# A nanobody against a helical face of a hemerythrin-like protein

The surface covered by this binder consisted of two helical stretches and the loop between them, on a putative hemerythrin-like metal-binding domain-containing protein from Alphaproteobacteria. The binder was a 118-residue nanobody. Every structure and every effect on binding described here came from computation, not experiment.

Target sequence: MTRLKWKDEYSVGDGEIDRQHQNLFSLIDRLEDHDLDASALAITFDKLDLYVGEHFADEEEKLIACNYDDLDAHIRQHNEFRDWLNTAKESFKSANEANMSIGSNVHDFLRDWLLSHILTADQAYKDWINK

Starting binder sequence: EVQLVESGGGLVQPGGSLRLSCTASGMISSILAIGWYRQAPGNQRELAATILFGNFLFYADSVKGRFTISRDKNTVYLQMNSLKPEDTAVYYCHLRLRRGDRVIADYWGQGTQVTVSS

In silico complex, binder last:
Amino acid sequence: MTRLKWKDEYSVGDGEIDRQHQNLFSLIDRLEDHDLDASALAITFDKLDLYVGEHFADEEEKLIACNYDDLDAHIRQHNEFRDWLNTAKESFKSANEANMSIGSNVHDFLRDWLLSHILTADQAYKDWINK
Amino acid sequence: EVQLVESGGGLVQPGGSLRLSCTASGMISSILAIGWYRQAPGNQRELAATILFGNFLFYADSVKGRFTISRDKNTVYLQMNSLKPEDTAVYYCHLRLRRGDRVIADYWGQGTQVTVSS
């Protein structure tokens, strides 16, 4: 279970967005924490959901300010992820039991999605926000 | 209009098996979740198994290893093996659809009774 090591190639050239990306990976990594019980895992999902919403809003605000020409497609990816995340969170809470294997499976998906999003969709806006 | 058609419930002895199926029809948009919840007498409805977007299989601990969920397009199946009396419940098919950005719709089947009794 390898935690993500940040690499310079993940940078989008904006220090605050890069910090937010690193914080998101840290929150996702906590889903695999073997010391979490069901209550702590639920809190971690809630923190992740809140932080994702704030991060996407900040990122979208920057894209609006620079008139990024693919903004709508970018927002659609963000909204799809948020709808998925909310569904996963509700499914976990409805299970009504501690289930450590759930954290690991969801962790892998969220990490892979976020890394792919950064390396594709976020790289596409890099030159726009760094003019 | 979305319809959920469930089948496969019934009476079975402890240790037996049942296979539930549910077919979703109508205006099926992006599926966020499709699966099964159950409600025993006197209890709240609880998740048994579901398939999430990204094909994550999600089981309640109480059924893990005995139940297998699978999906073929808009049909979801629940293979229930090694059934126990505590599995006695009404089983509900659940479908969550994404109708648009931040527009979610939940649909429930009518329920099918599963009774495990000696």

Residues were numbered sequentially along each chain, not by an antibody scheme. Each mutant was made from, and compared with, the best design up to that point, called the parent sequence.

## T50D+F58Y

T50D+F58Y was predicted to be highly detrimental to binding. In the parent's CDR2, T50 grazed target S91, while F58 lay against target S91, F92 and I102. The mutant could not be placed reliably on the target. A new charge and a hydroxyl may have been costly to bury beside this largely nonpolar patch, but neither mutation was tested alone.

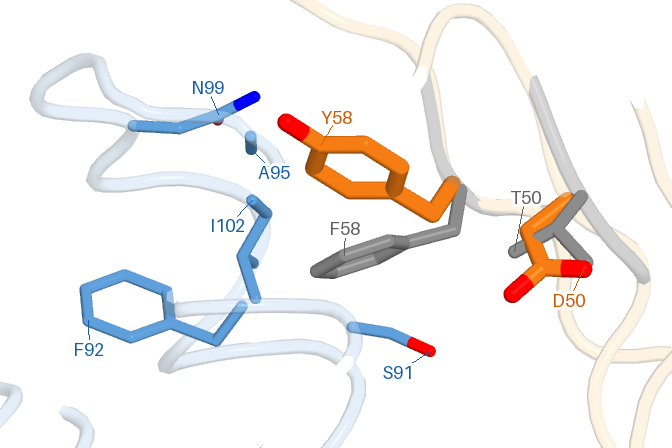
T50D+F58Y is laid onto the parent's pose near target S91, F92 and I102, with old side chains gray, new ones orange and target residues blue. Each close-up shows one of several predicted models, with close polar atoms joined by dashes; the description keeps to bonds found in a majority of the models.

## R96Y+D101A

With R96Y+D101A, the binder's engagement with the target was expected to be severely impaired. In CDR3, R96 had hydrogen-bonded to target T87 and formed a salt bridge with E90, while binder D101 had hydrogen-bonded to target N79. No dependable pose emerged for the mutant. Tyrosine cannot supply the positive charge, nor alanine a side-chain hydrogen bond, so either loss could have mattered.

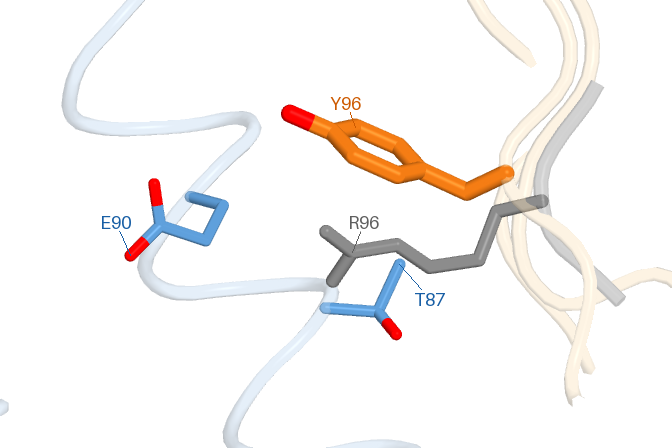
R96Y is shown with target T87 and E90.

## L57I

The L57I mutant's computed binding was judged about equivalent to that of the parent sequence, which was retained. L57 in CDR2 had no consistent contact with the target, and isoleucine only brushed target I102. A change in branching probably mattered little at so peripheral a position.

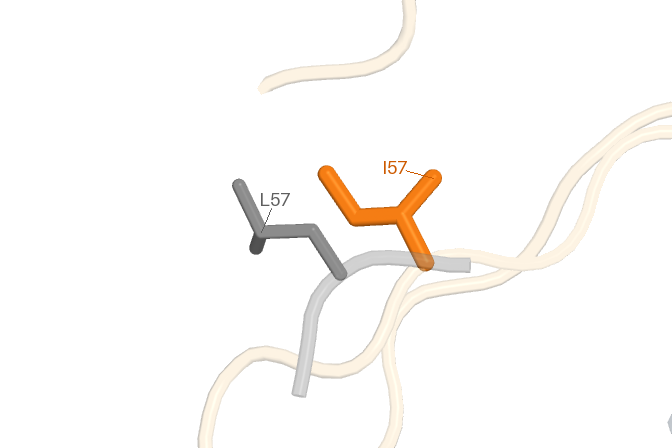
L57I is shown with no target residue close enough to draw.

## R102Y

Introducing R102Y was predicted to weaken binding. Although close to the like charge of target R82, this CDR3 arginine had rested against target N79 and R82 and made a salt bridge and a backbone hydrogen bond with D83. Tyrosine merely skimmed target I75 and N79. Binder L32 also lost its packing against target T87, as did binder D101 against N79. The attraction to D83 apparently outweighed any repulsion from R82.

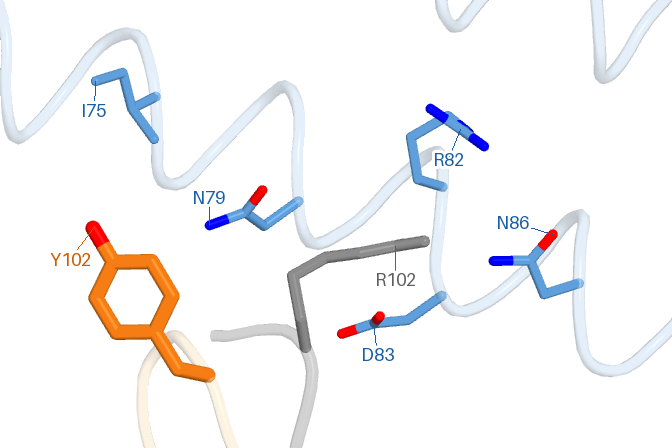
R102Y is shown among target I75, N79, R82 and D83.

## R98L+I104M

Predicted affinity was far lower for R98L+I104M than for the parent sequence. Both CDR3 residues had touched target D83, with R98 forming a salt bridge to it and also contacting target E80. The mutant had no trustworthy placement. Removing a positive charge from this acidic patch was a plausible cause, though methionine may have contributed.

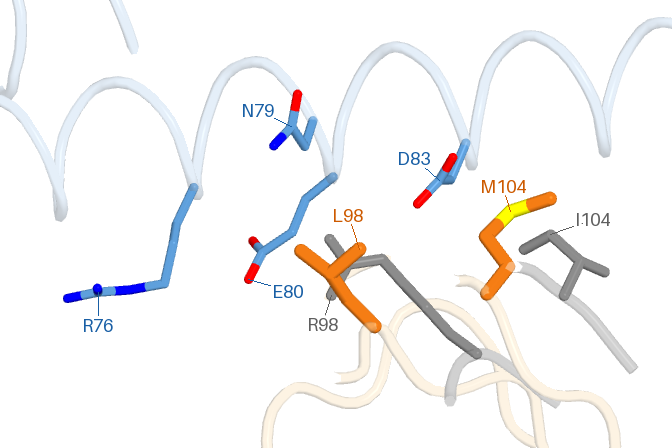
R98L+I104M is shown with target R76, N79, E80 and D83.

## T50V+F58L

T50V+F58L seemed to favor complex formation in the model, and this mutant became the parent sequence. Binder V50 grazed target S91 as threonine had, and L58 met the same target residues as phenylalanine: S91, F92 and I102. The contacts therefore did not explain the gain. Unlike T50D+F58Y, this pair added no polar groups, which may have suited the patch.

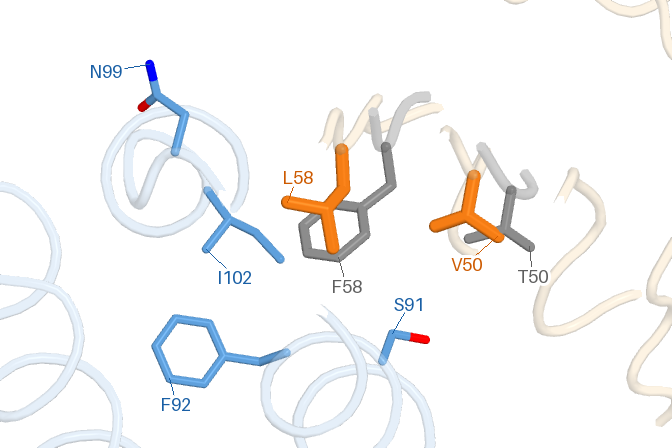
T50V+F58L is shown beside target S91, F92, N99 and I102.

## L32V+F56Y

Relative to the new parent sequence, L32V+F56Y was computed to be very harmful to binding. L32 in CDR1 had leaned on target T87, and F56 in CDR2 on target W84, N105, V106 and F109. The mutant's position on the target was uncertain. Valine's shorter reach or a hydroxyl in a mostly hydrophobic site could have been responsible.

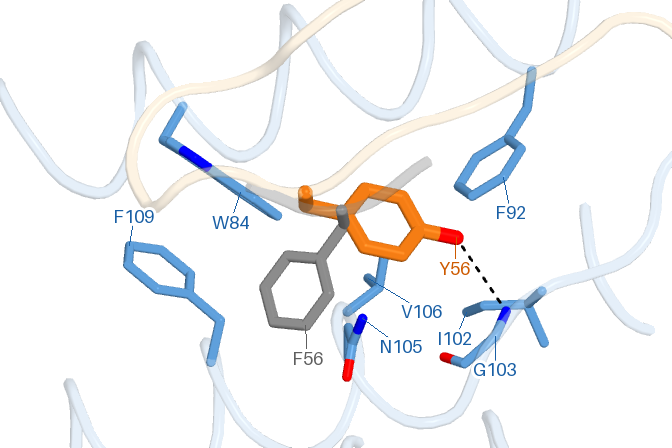
F56Y is shown near target W84, N105, V106 and F109.

## L32T+I104G

When the binder took on L32T+I104G, its modelled engagement was greatly impaired. Binder L32 and I104 had sat against target T87 and D83, respectively, one helical turn apart. No reliable complex was obtained. Both mutations removed nonpolar bulk that probably supported the fit along this helix, and glycine may also have loosened CDR3.

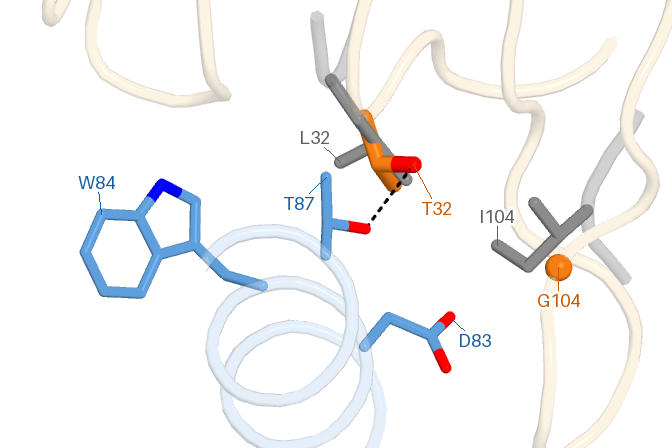
L32T+I104G is shown with target D83, W84 and T87.

## A33Q+R96Y

The A33Q+R96Y mutant's predicted binding was judged far worse than the parent's. A33 in CDR1 had lightly touched target T87, the residue that binder R96 engaged along with target E90. The mutant gave no credible pose. Both mutants containing R96Y had now fared badly, suggesting a need for the arginine, although crowding by glutamine could not be excluded.

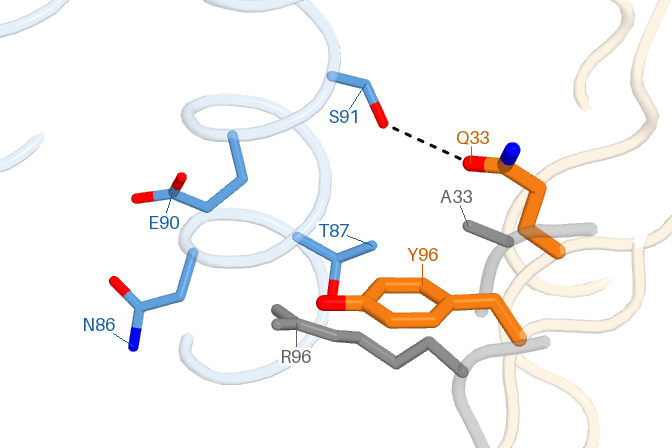
A33Q+R96Y is shown with target N86, T87, E90 and S91.

## L32S+R98K+R102L

Introducing L32S+R98K+R102L was expected to weaken binding sharply. Both binder arginines had formed salt bridges with target D83, and binder L32 had contacted target T87. The mutant's contacts could not be established. Lysine kept one charge but with different hydrogen-bonding geometry, leucine removed the other, and serine offered less packing surface. Together they probably left too little to hold this helix.

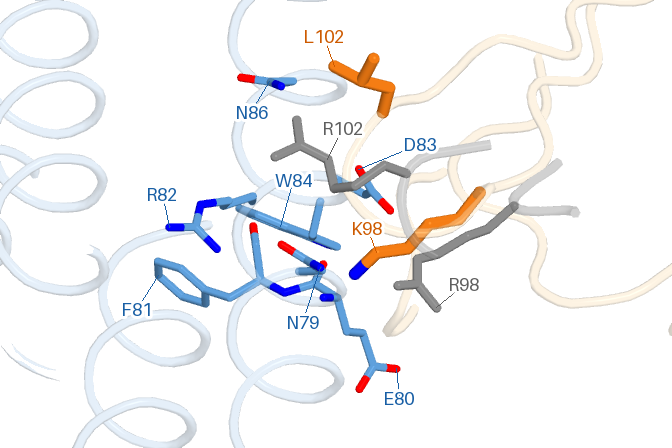
R98K and R102L are laid onto the parent's pose near target N79, E80, R82 and D83.

## L57F

Predicted affinity for L57F was similar to that of the parent sequence, so the mutation was not kept. Binder L57 had no stable partner, and phenylalanine made only glancing contact with target S101. As with L57I, the side chain appeared to contribute little.

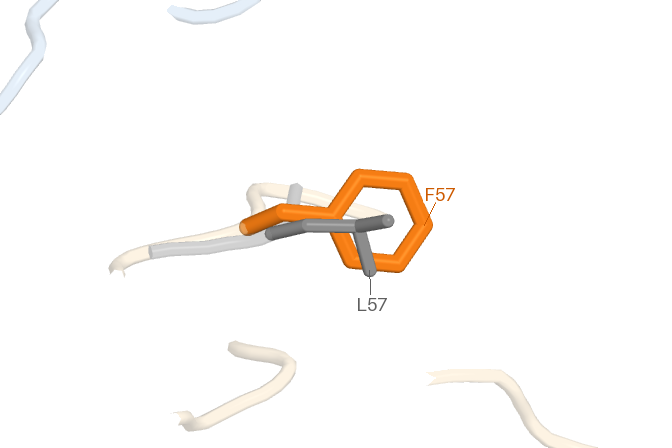
L57F is shown without target residues, none being near enough to draw.

## F56P

F56P appeared to favor complex formation in the prediction and was carried forward. Proline kept the contacts with target N105, V106 and F109 but gave up the one with W84, while binder L32 and L52 newly packed against that tryptophan. The compact ring may have let these leucines settle closer, or its restricted backbone may have steadied CDR2.

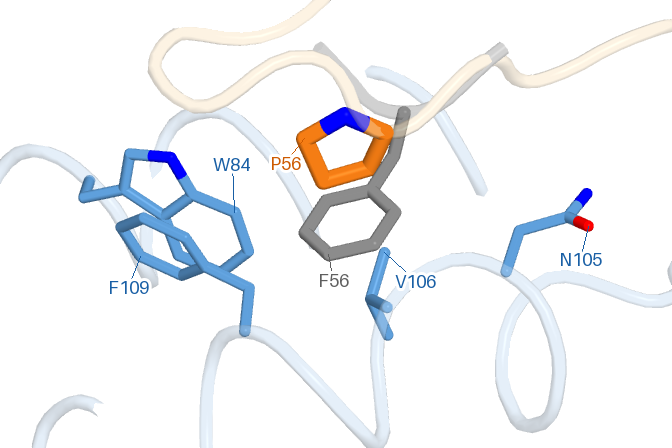
F56P is shown with target W84, N105, V106 and F109.

## V50T+F53K+L57I

V50T+F53K+L57I was predicted to be beneficial for binding, and all three mutations entered the parent sequence. In CDR2, K53 kept phenylalanine's packing and backbone hydrogen bond with target W84, lost contact with F109 and gained a salt bridge to E80. The restored binder T50 still grazed target S91, while I57 lacked leucine's faint contact with target N105. The salt bridge offered a possible explanation, but its contribution was not isolated.

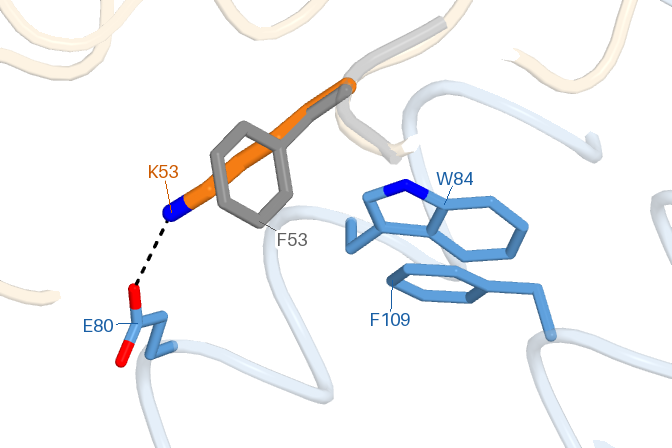
F53K is shown with target E80, W84 and F109.

## L32V+R98A

With L32V+R98A, the binder's engagement was expected to be impaired. V32 still reached target W84 and T87 but, unlike leucine, not D83. A98 lost arginine's contact with target E80 and its salt bridge to D83, which it now scarcely touched. Hydrogen bonds from binder D101 to target N79 and from binder R102 to target D83 also disappeared, suggesting that the shorter side chains loosened the neighboring part of CDR3.

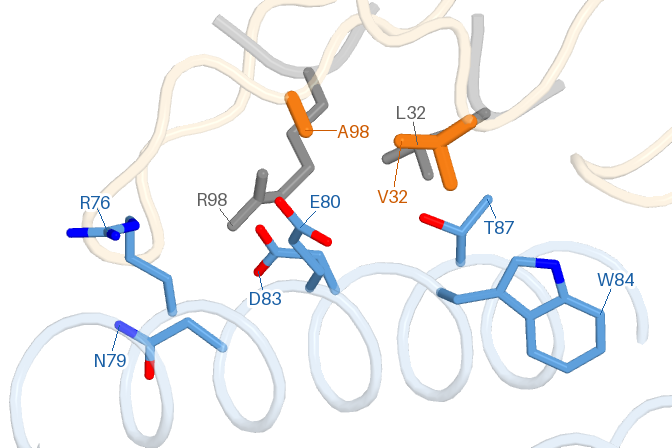
L32V+R98A is shown near target N79, E80, D83, W84 and T87.

## P56L

Against the parent sequence, the P56L mutant's computed binding was judged worse. Leucine retained proline's contacts with target N105, V106 and F109 and also reached W84, as phenylalanine once had. Touching more of the target thus brought no benefit, which supported the idea that proline's shape or rigidity was what counted.

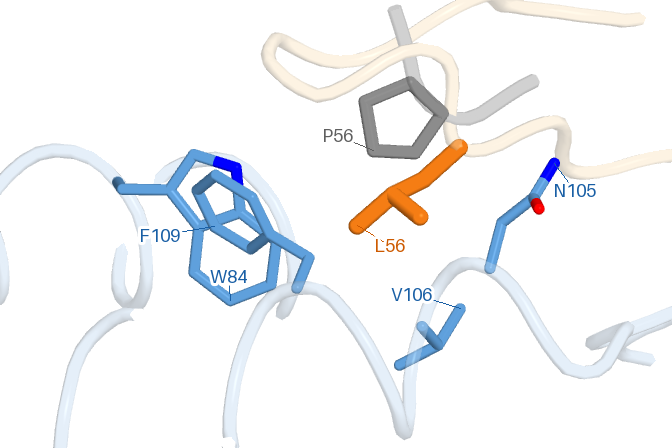
P56L is shown beside target W84, N105, V106 and F109.

## K53G+D101E

Introducing K53G+D101E was predicted to improve binding, and both mutations were kept. Glycine gave up lysine's salt bridge to target E80 and its packing on W84 but preserved the backbone hydrogen bond to W84. Binder E101 hydrogen-bonded to target N79 as aspartate had, without the accompanying packing.

Elsewhere, binder E46, L52 and L58 gained contacts with target N96, V106 and F92, respectively, while binder R102 lost its packing on target R82 and its backbone hydrogen bond to D83. The binder may have settled toward the target's loop and second helix. Neither mutation could be credited alone, but the lysine's salt bridge appeared dispensable.

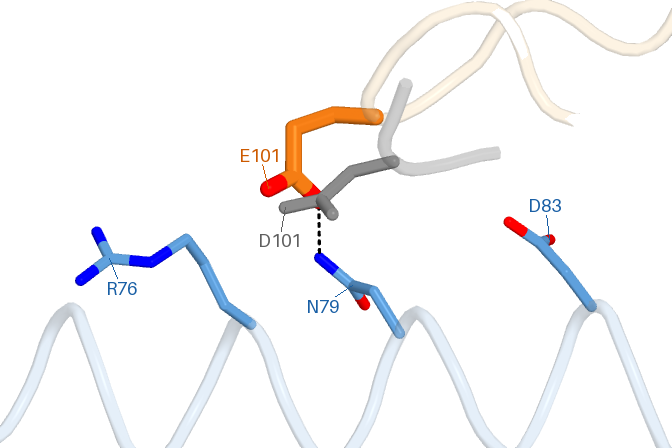
D101E is shown with target R76, N79 and D83.

## G53F+P56I

Predicted affinity was lower for G53F+P56I than for the parent sequence. Both new side chains added packing against target W84 while keeping their predecessors' contacts. Binder R102 regained its lost interactions, and binder D61 reached target M100. However, binder L32 lost contact with target W84, and binder E46 lost its hydrogen bond and packing with target N96. Extra bulk may have shifted the binder, although P56L suggested that losing proline could have been enough.

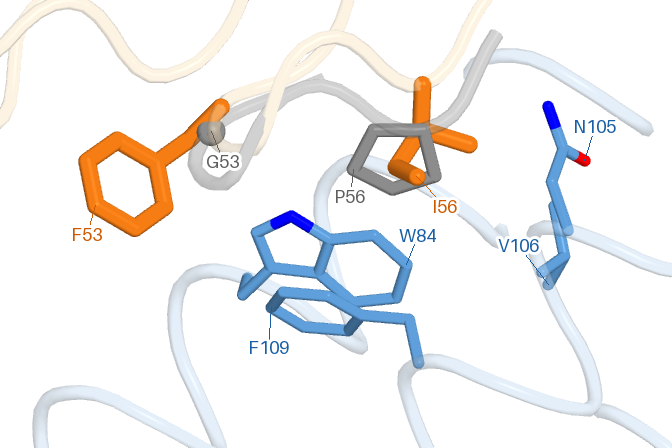
G53F+P56I is shown with target W84, N105, V106 and F109.

## F53G+F56P+L57I+F58L+D101E

The best design overall was the one produced by K53G+D101E. It differed from the start by F53G+F56P+L57I+F58L+D101E, with position 50 back at threonine. Its predicted binding was far better than the starting binder's, and its interface was modelled with confidence.

Final binder sequence: EVQLVESGGGLVQPGGSLRLSCTASGMISSILAIGWYRQAPGNQRELAATILGGNPILYADSVKGRFTISRDKNTVYLQMNSLKPEDTAVYYCHLRLRRGERVIADYWGQGTQVTVSS

CDR1 and CDR3 lay along the target helix spanning N79 to E90, while CDR2 reached across both helices. The framework also took part: binder Y37 and L47 met target S94, and binder E46, D61, S62 and K64 made hydrogen bonds to the target loop at N96, E97 and S101.

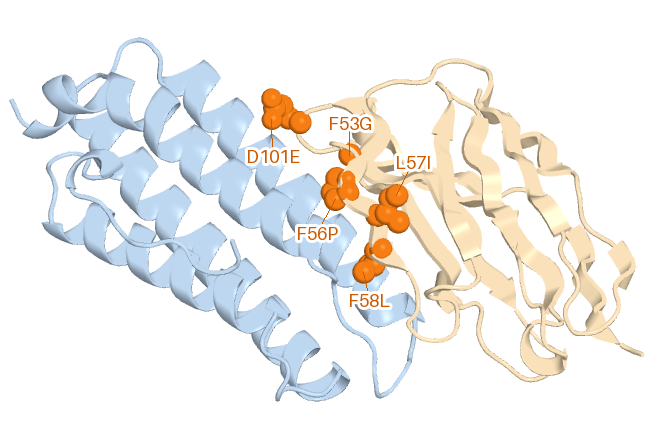
The whole final complex is shown with the target pale blue, the binder pale orange and the side chains that differ from the start as orange spheres.

## What this target wants from a binder

Along the target's acidic helix, the predictions favored binder arginines: R96 facing T87 and E90, and R98 facing E80 and D83. Both were changed only alongside other residues, but every such mutant fared worse. Binder R102 was preferred to tyrosine in a single mutation, although it was no longer a main contact in the final design. Nonpolar L32 and I104 supplied the binder's packing here, and an acidic residue at 101 hydrogen-bonded to target N79.

Over the target's hydrophobic patch of W84, F92, I102, V106 and F109, the predictions favored a compact CDR2. Proline at binder position 56 had the clearest support. Leucine at 58 and glycine at 53 each arrived in a favorable pair, and the unchanged L52 packed against both helices. Position 53 kept its backbone hydrogen bond with every residue tried, position 57 tolerated several hydrophobic side chains, and position 50 accepted threonine or valine.

The predictions disfavored replacing P56 with a larger aliphatic residue. They also went against combinations that removed the contacting CDR3 arginines, shortened binder L32, or placed aspartate at binder position 50 or tyrosine at 56 or 58.